Mutations in a minibinder designed against a SixA phosphatase

The target is the putative phosphohistidine phosphatase SixA from Cyclobacteriaceae.

Target sequence: MLYILRHGEAEMAFGAANDFNRSLTNRGIAQLERLVKILNQNMEHFDLILSSSAVRTEMTTQIVEKNANSKVEFKKELYEARPEKIMDLLLAVDDEVKSLLVIGHNPGVSTLTSTITGEPFINLNPGMLAKIELEVDSWKLLGQNTGNLLEILQ

Starting binder sequence: MRIEIGGDDPTVFYVVAPVSEEEKERVIEEAREEARKIREELGLPALDVVLLEQKEDGQLVPIDAARI

Computed backbone of the complex, before any changes:
Amino acid sequence: MLYILRHGEAEMAFGAANDFNRSLTNRGIAQLERLVKILNQNMEHFDLILSSSAVRTEMTTQIVEKNANSKVEFKKELYEARPEKIMDLLLAVDDEVKSLLVIGHNPGVSTLTSTITGEPFINLNPGMLAKIELEVDSWKLLGQNTGNLLEILQ
Amino acid sequence: MRIEIGGDDPTVFYVVAPVSEEEKERVIEEAREEARKIREELGLPALDVVLLEQKEDGQLVPIDAARI
């Protein structure tokens, strides 16, 4: 299972140099708290969480993993990463990982979802999670049309 | 061209015919330039741009994704 999450709504930057440090808004936190309730109700779990290291993605990760025993790795390479860079990281994931959550930024995470599922116009809003069932049995085989979009949670 | 305005990051999608590797960079640059005009016209601080290539079988495959 692959889960792709766009961070919650974030505050506006006061200068381009401060984009990395943008925090979640109160609305962004509420978005993620609603998502966590759904994940708990559905008994969803993650063996590994790969997150961008920006403040807004770090805060998103902390809310989502609060009561989980997930392994968490922060990757600066995921900060505003192009879909190709995100894919490169997924291709390197150990096959012992059966459920993977990726937390990142648009347009990269939305376009990655489109590539993997074949759904051409995916546009994840803040705090939206795409749940993808893989049609391949190894992360190194991930690519175009290698997963089915099961649902988008928000 | 398809424009979606949602949340805090509006997005424009461009669909193009199959492009050769030689043409790809030029087609991407043209799509981004058109998107910059849309961003300015709408007064947006940023705009996400996704370029999709329509394959011969009709499948749409992303070939660029950027924030401008």

All structures and effects on binding described here are computer predictions, not measurements.

Trial 1 introduces D48E into the starting design, the initial template, and computed binding goes down sharply. The binder's Asp48, in strand 3, lies against target Pro107. Glutamate keeps the charge and adds only one methylene, yet the complex can no longer be modelled reliably, so no new contacts are available to explain the loss.

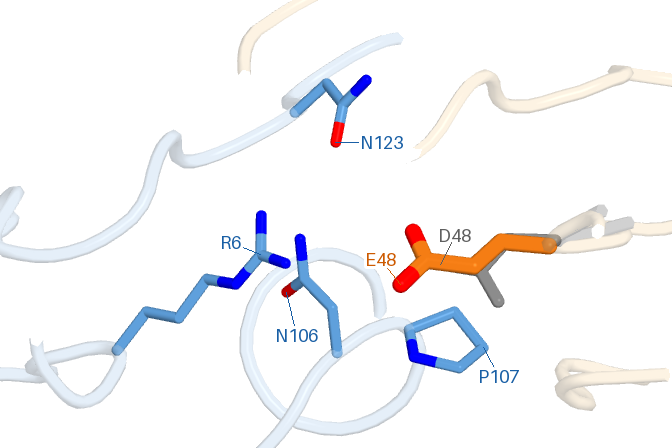
D48E, with the old side chain in gray, the new one in orange, and target Arg6, Asn106, Pro107 and Asn123 in blue. Each close-up shows one of several predicted models, with close polar atoms joined by dashes; some don't hold up in repeat predictions, and the text doesn't count them.

In trial 2, G6A raises computed binding substantially. Gly6, in the binder's strand 1, has no consistent contact, whereas alanine rests on target Asn125 and forms a backbone hydrogen bond to target Arg6. Binder Phe13 also gains contact with target Asn123. The methyl group probably fills a small space while restraining a flexible backbone. This variant becomes the template.

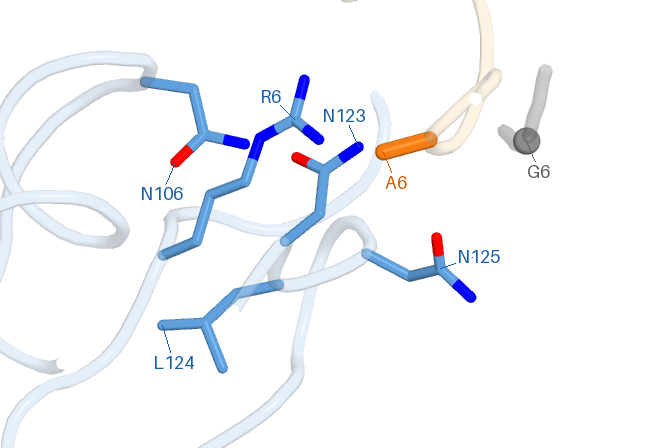
G6A with target Arg6, Asn106, Asn123, Leu124 and Asn125.

The mutation in trial 3, E4Q, is expected to hurt considerably. Glu4, in binder strand 1, only grazes target Phe121 and Asn123. The neutral amide of glutamine hydrogen-bonds to Asn123, but binder Phe13 loses its packing on that same residue, suggesting that the new bond displaces a more useful contact.

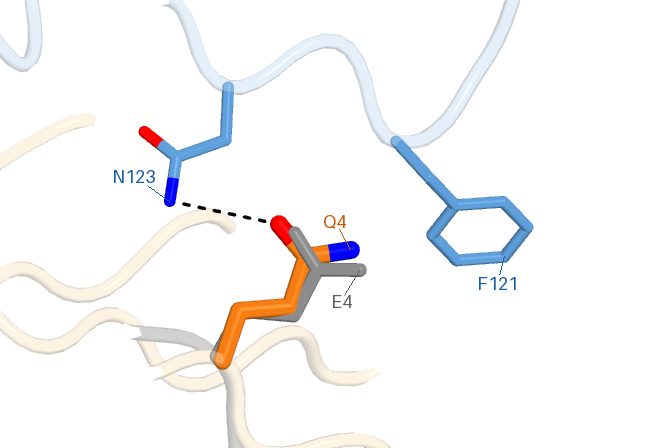
E4Q with target Phe121 and Asn123.

With D8A in trial 4, computed binding goes down. The binder's loop residue Asp8 makes only marginal contact with target Arg6 and Arg22. Alanine gains a backbone hydrogen bond to target Asn125, while binder Ala6 loses its bond to target Arg6 and binder Phe13 leaves target Asn123. The carboxylate may help position the loop near the two arginines.

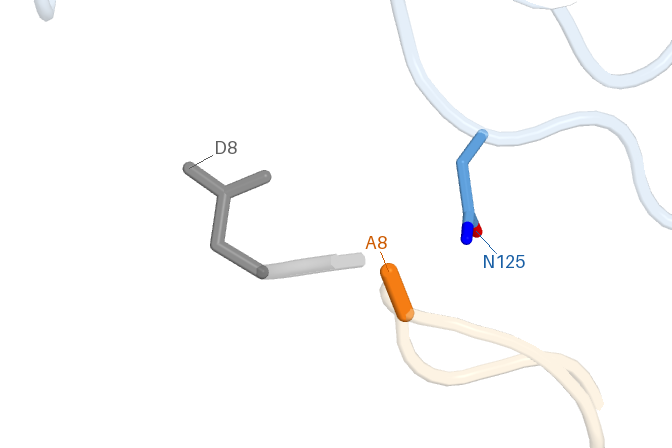
D8A with target Asn125, the old binder overlaid on the new pose.

Trial 5, D8L, is also expected to hurt. Leucine, a hydrophobic residue in place of an acid near arginines, finds no lasting partner. Binder Phe13 and Val15 lose their packing on target Asn123 and Phe121, respectively.

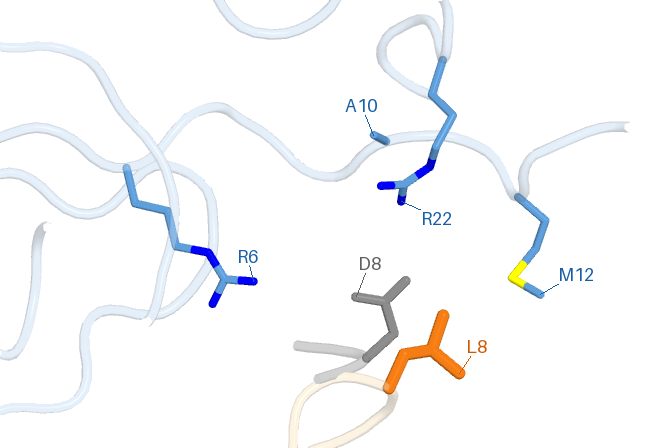
D8L with target Arg6, Ala10, Met12 and Arg22.

Trial 6 tests A66F, and computed binding goes down steeply. Ala66, in binder strand 4, brushes target Pro107, and the much larger ring merely skims Pro107 and Arg82. Binder Ala6 loses its bond to target Arg6, and binder Thr11 and Phe13 lose their contacts with target Asn123. The added bulk may shift the binder without supplying useful packing.

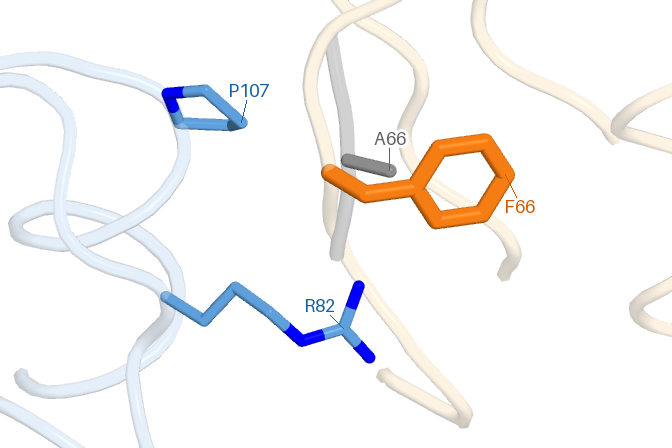
A66F with target Arg82 and Pro107.

D8N, in trial 7, is expected to hurt greatly. Unlike the lightly engaged aspartate, asparagine hydrogen-bonds to the backbone of target Ala10 and contacts target Met12. The interface rearranges: binder Asp9 switches its salt bridge from target Arg6 to Arg22, and binder Arg67 pairs with target Asp19 but approaches the like-charged Arg22. The hydrogen bonds from binder Ala6 to target Arg6 and from binder Thr11 to target Asn123 disappear. Since alanine, leucine and asparagine all fare worse, the negative charge at position 8 probably matters.

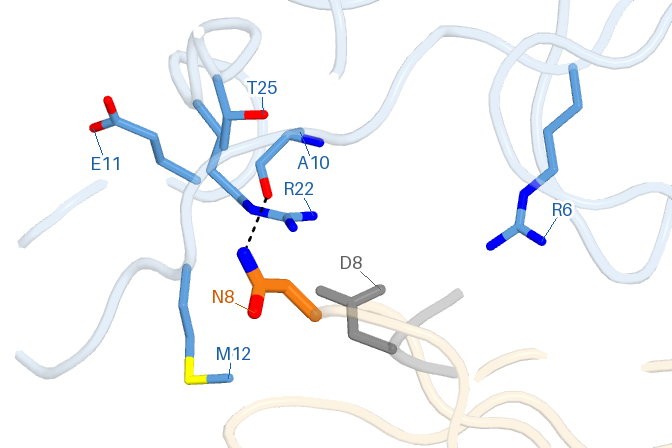
D8N with target Arg6, Ala10, Met12 and Arg22.

Trial 8 combines A6S + D9Q + L52F, and computed binding goes up. Ser6 keeps alanine's backbone bond to target Arg6 and, now carrying a hydroxyl, adds hydrogen bonds to the target's Arg6 and Asn125 side chains and the Leu124 and Asn125 backbone. In binder strand 2, Gln9 gives up aspartate's salt bridge to target Arg6. In strand 3, Phe52 retains leucine's packing on target Pro120 and Phe121 and extends it to Ser114. Binder Thr11 loses its bond to target Asn123, but binder Arg67 no longer sits unfavorably close to target Arg6. This trial cannot divide the credit among the three mutations, and all are carried into the new template.

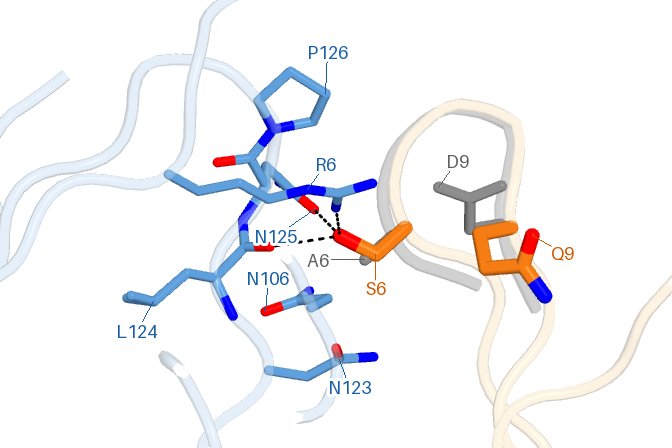
A6S + D9Q with target Arg6, Asn123, Leu124 and Asn125.

Computed binding for D64K, in trial 9, goes down sharply. Asp64, in binder strand 4, lies at the edge of contact with target Arg82, and the lysine variant has no dependable docked position. Repulsion from that arginine is a plausible cause.

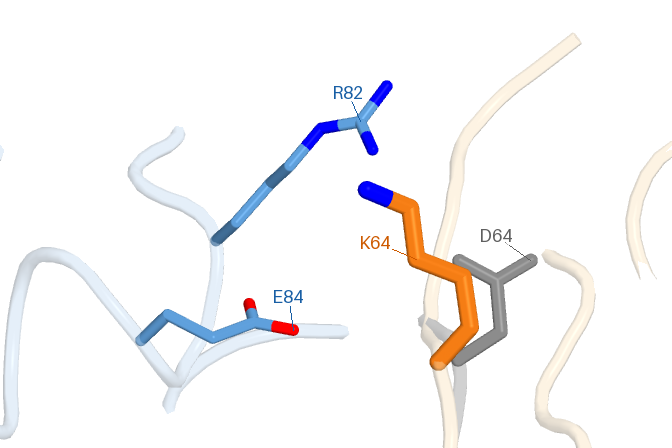
D64K with target Arg82 and Glu84, the variant overlaid on the template's pose.

In trial 10, R32E is expected to hurt. Glutamate converts a like-charge encounter between the binder's helix and target Arg82 into a salt bridge, and binder Ala66 also comes to rest on Arg82. However, binder Arg67 ends up near target Arg6 and Arg22, and binder Ser6 loses its bonds to the target's Arg6 and Asn125 side chains and Leu124 backbone. The local gain seems to be outweighed by these distant costs.

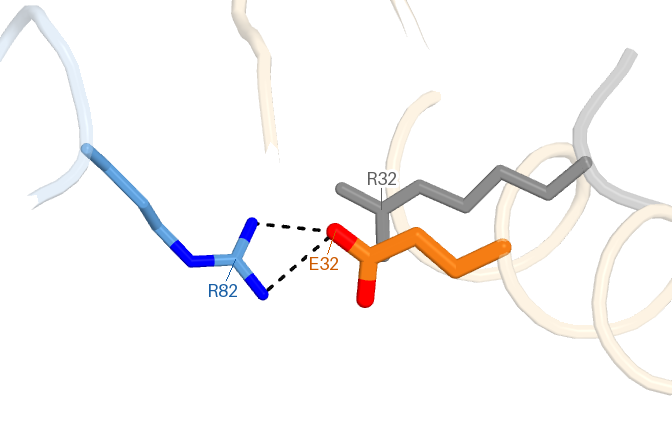
R32E with target Arg82.

R2K + S6R + R32E, in trial 11, brings computed binding down a long way. In binder strand 1, Lys2 loses arginine's packing on target Phe121. The long arginine at binder position 6 replaces serine's network with a bond to the target's Ile122 backbone and contact with Asn123. Glu32 again pairs with target Arg82, and binder Arg67 again nears target Arg6. Binder Phe13, Val15 and Phe52 each lose a contact. The drop exceeds that of R32E alone, implicating one or both of the other mutations.

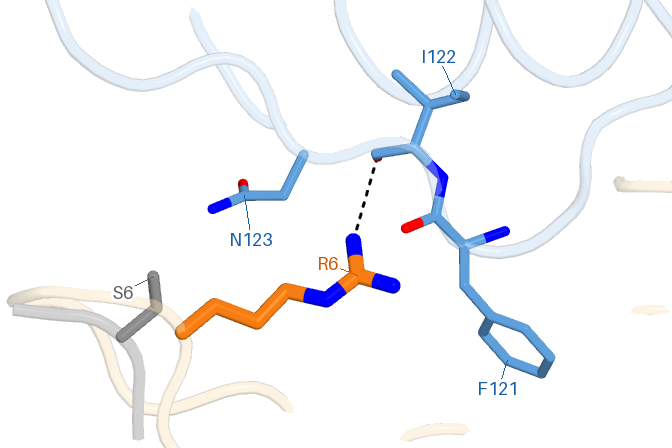
S6R with target Phe121, Ile122 and Asn123, the old binder overlaid on the new pose.

Trial 12, R2G + D48Y + V50Q, is expected to hurt severely. Glycine removes the side chain that rests on target Phe121. In binder strand 3, tyrosine adds bulk beside target Pro107, and glutamine puts a polar group where valine lightly touches target Pro107 and Thr111. No credible complex emerges, and the effects cannot be separated.

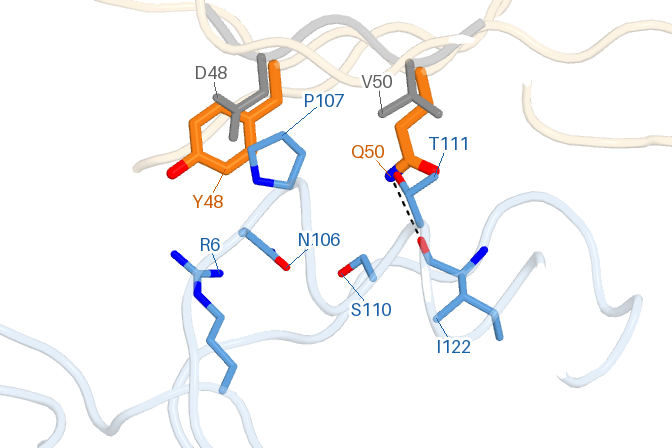
D48Y + V50Q with target Asn106, Pro107, Ser110 and Thr111.

With S6I in trial 13, computed binding goes down markedly. Isoleucine contacts target Asn123 but keeps none of serine's hydrogen bonds, and binder Arg2 and Phe13 come away from target Phe121 and Asn123, respectively. Given that alanine is accommodated here, size and branching are probably at issue, as well as the missing hydroxyl.

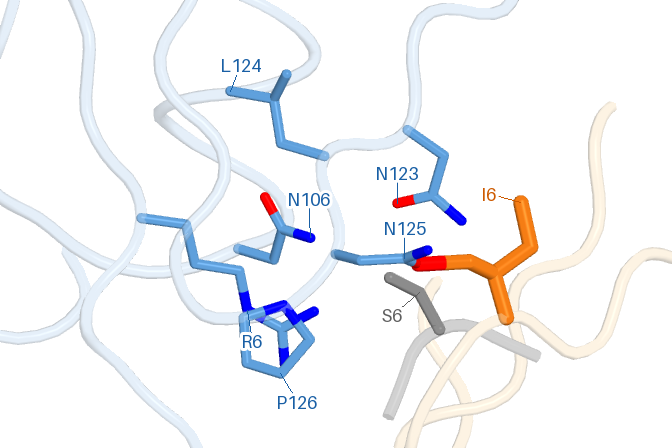
S6I with target Arg6, Asn123, Leu124 and Asn125.

Trial 14 applies E4P + R32K + V61A, which is expected to hurt badly. Proline removes a backbone NH from binder strand 1 near target Asn123, lysine keeps a positive charge by target Arg82, and alanine trims the strand 4 side chain that meets target Gln144. The binder's placement becomes uncertain. Distortion of the strand by proline is one possible reason, but it is not tested alone.

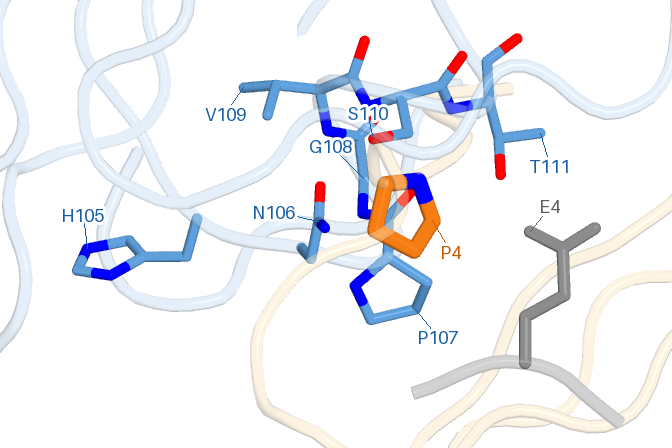
E4P with target residues His105 through Thr111, the variant overlaid on the template's pose.

In trial 15, Q9D sends computed binding down. Where glutamine scarcely reaches target Arg6, aspartate packs against it and restores the salt bridge, but binder Ser6 loses bonds to the target's Leu124 backbone and Asn125 side chain. This reversion shows that Gln9 is preferred in the template, perhaps because it leaves the serine network undisturbed.

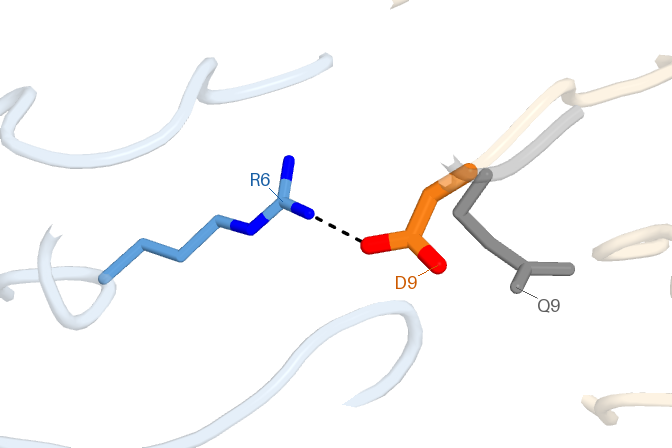
Q9D with target Arg6.

E4S + D8E + D48F, in trial 16, is expected to hurt. Binder Ser4 engages target Asn123 more closely than glutamate does, forming a hydrogen bond, and binder Phe48 covers target Asn106 as well as Pro107. The longer Glu8 loses the salt bridge that Asp8 makes with target Arg22 in this template. Binder Ser6 trades bonds to target Leu124 and Asn125 for one to Asn123 and packing on Asn125, and binder Arg67 releases the target's Asn106 backbone. No single mutation can be blamed, although the fit of phenylalanine suggests that bulk alone does not explain the earlier losses at position 48.

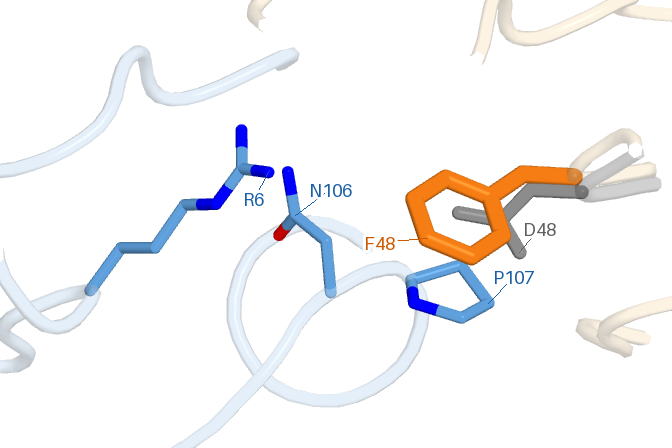
D48F with target Arg6, Asn106 and Pro107.

Computed binding goes down with F13W in trial 17. In binder strand 2, tryptophan contacts target Phe121 and Asn123 just as phenylalanine does, but binder Ser6 loses its bonds to the target's Arg6 and Asn125 side chains and Leu124 backbone. The larger ring may nudge strand 1 out of position.

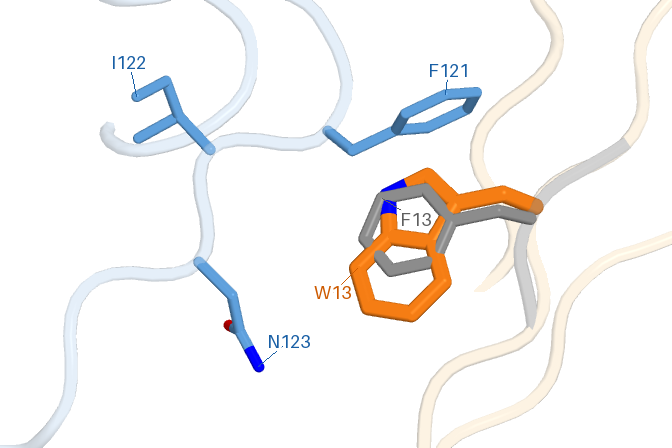
F13W with target Phe121, Ile122 and Asn123.

Trial 18, E4M + S6L + P62I, is expected to hurt heavily. Methionine replaces an acid at the fringe of target Asn123, leucine removes the serine hydroxyl, and isoleucine replaces the strand 4 proline seated on target Thr111, Ser114 and Thr115. The variant cannot be docked with confidence. The result agrees with those for other large residues at binder position 6, although any of the three mutations could contribute.

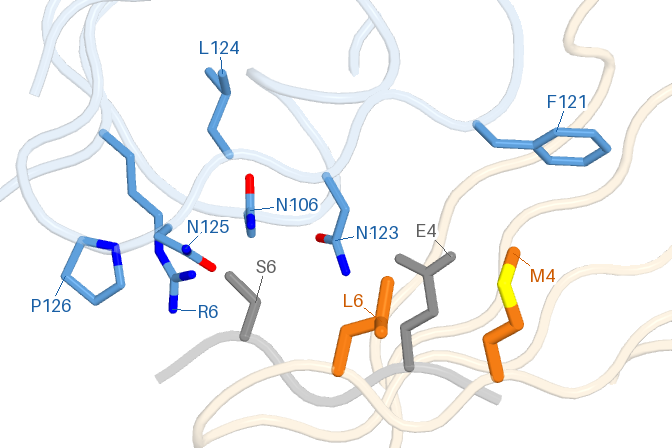
S6L + E4M with target Arg6, Phe121, Asn123 and Asn125, the variant overlaid on the template's pose.

The best design overall is the template from trial 8, which differs from the start by G6S + D9Q + L52F. Its computed binding is much stronger than that of the starting design, and its interface is modelled with confidence.

Final binder sequence: MRIEISGDQPTVFYVVAPVSEEEKERVIEEAREEARKIREELGLPALDVVLFEQKEDGQLVPIDAARI

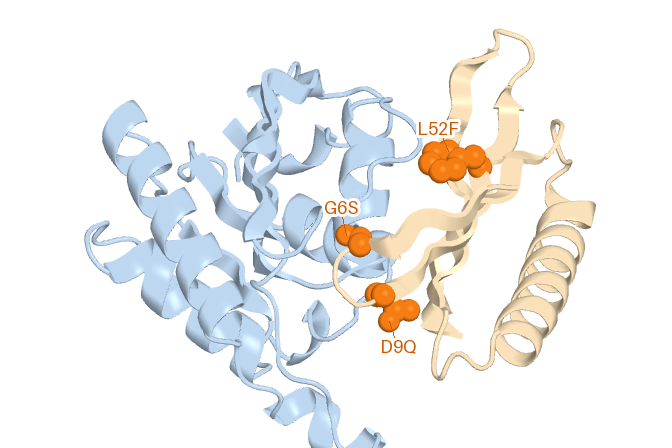
The final complex, with the target in pale blue, the binder in pale orange and the side chains that differ from the start as orange spheres.

The predictions favor a small residue at binder position 6, with serine in the best design hydrogen-bonding to target Arg6, Leu124 and Asn125. Nearby, they prefer aspartate at binder position 8, facing target Arg22, and glutamine over aspartate at position 9. Target Pro120 and Phe121 anchor a largely hydrophobic patch covered by binder Phe13, Val15, Phe52 and Leu60, together with Arg2. Compact binder residues Pro62 and Ala65 sit on the target's helical surface around Thr111, while binder Val61 meets target Gln144. Binder Asp48 lies on target Pro107, and binder Arg67 bonds to the target's Glu80 and Asn106 backbone.

The predictions disfavor large side chains at binder positions 6 and 66, tryptophan at 13, glutamine at 4, glutamate at 48, lysine at 64 and loss of the charge at 8. They also disfavor a new salt bridge or hydrogen bond when it comes at the expense of the network around binder Ser6 or the packing of binder Phe13.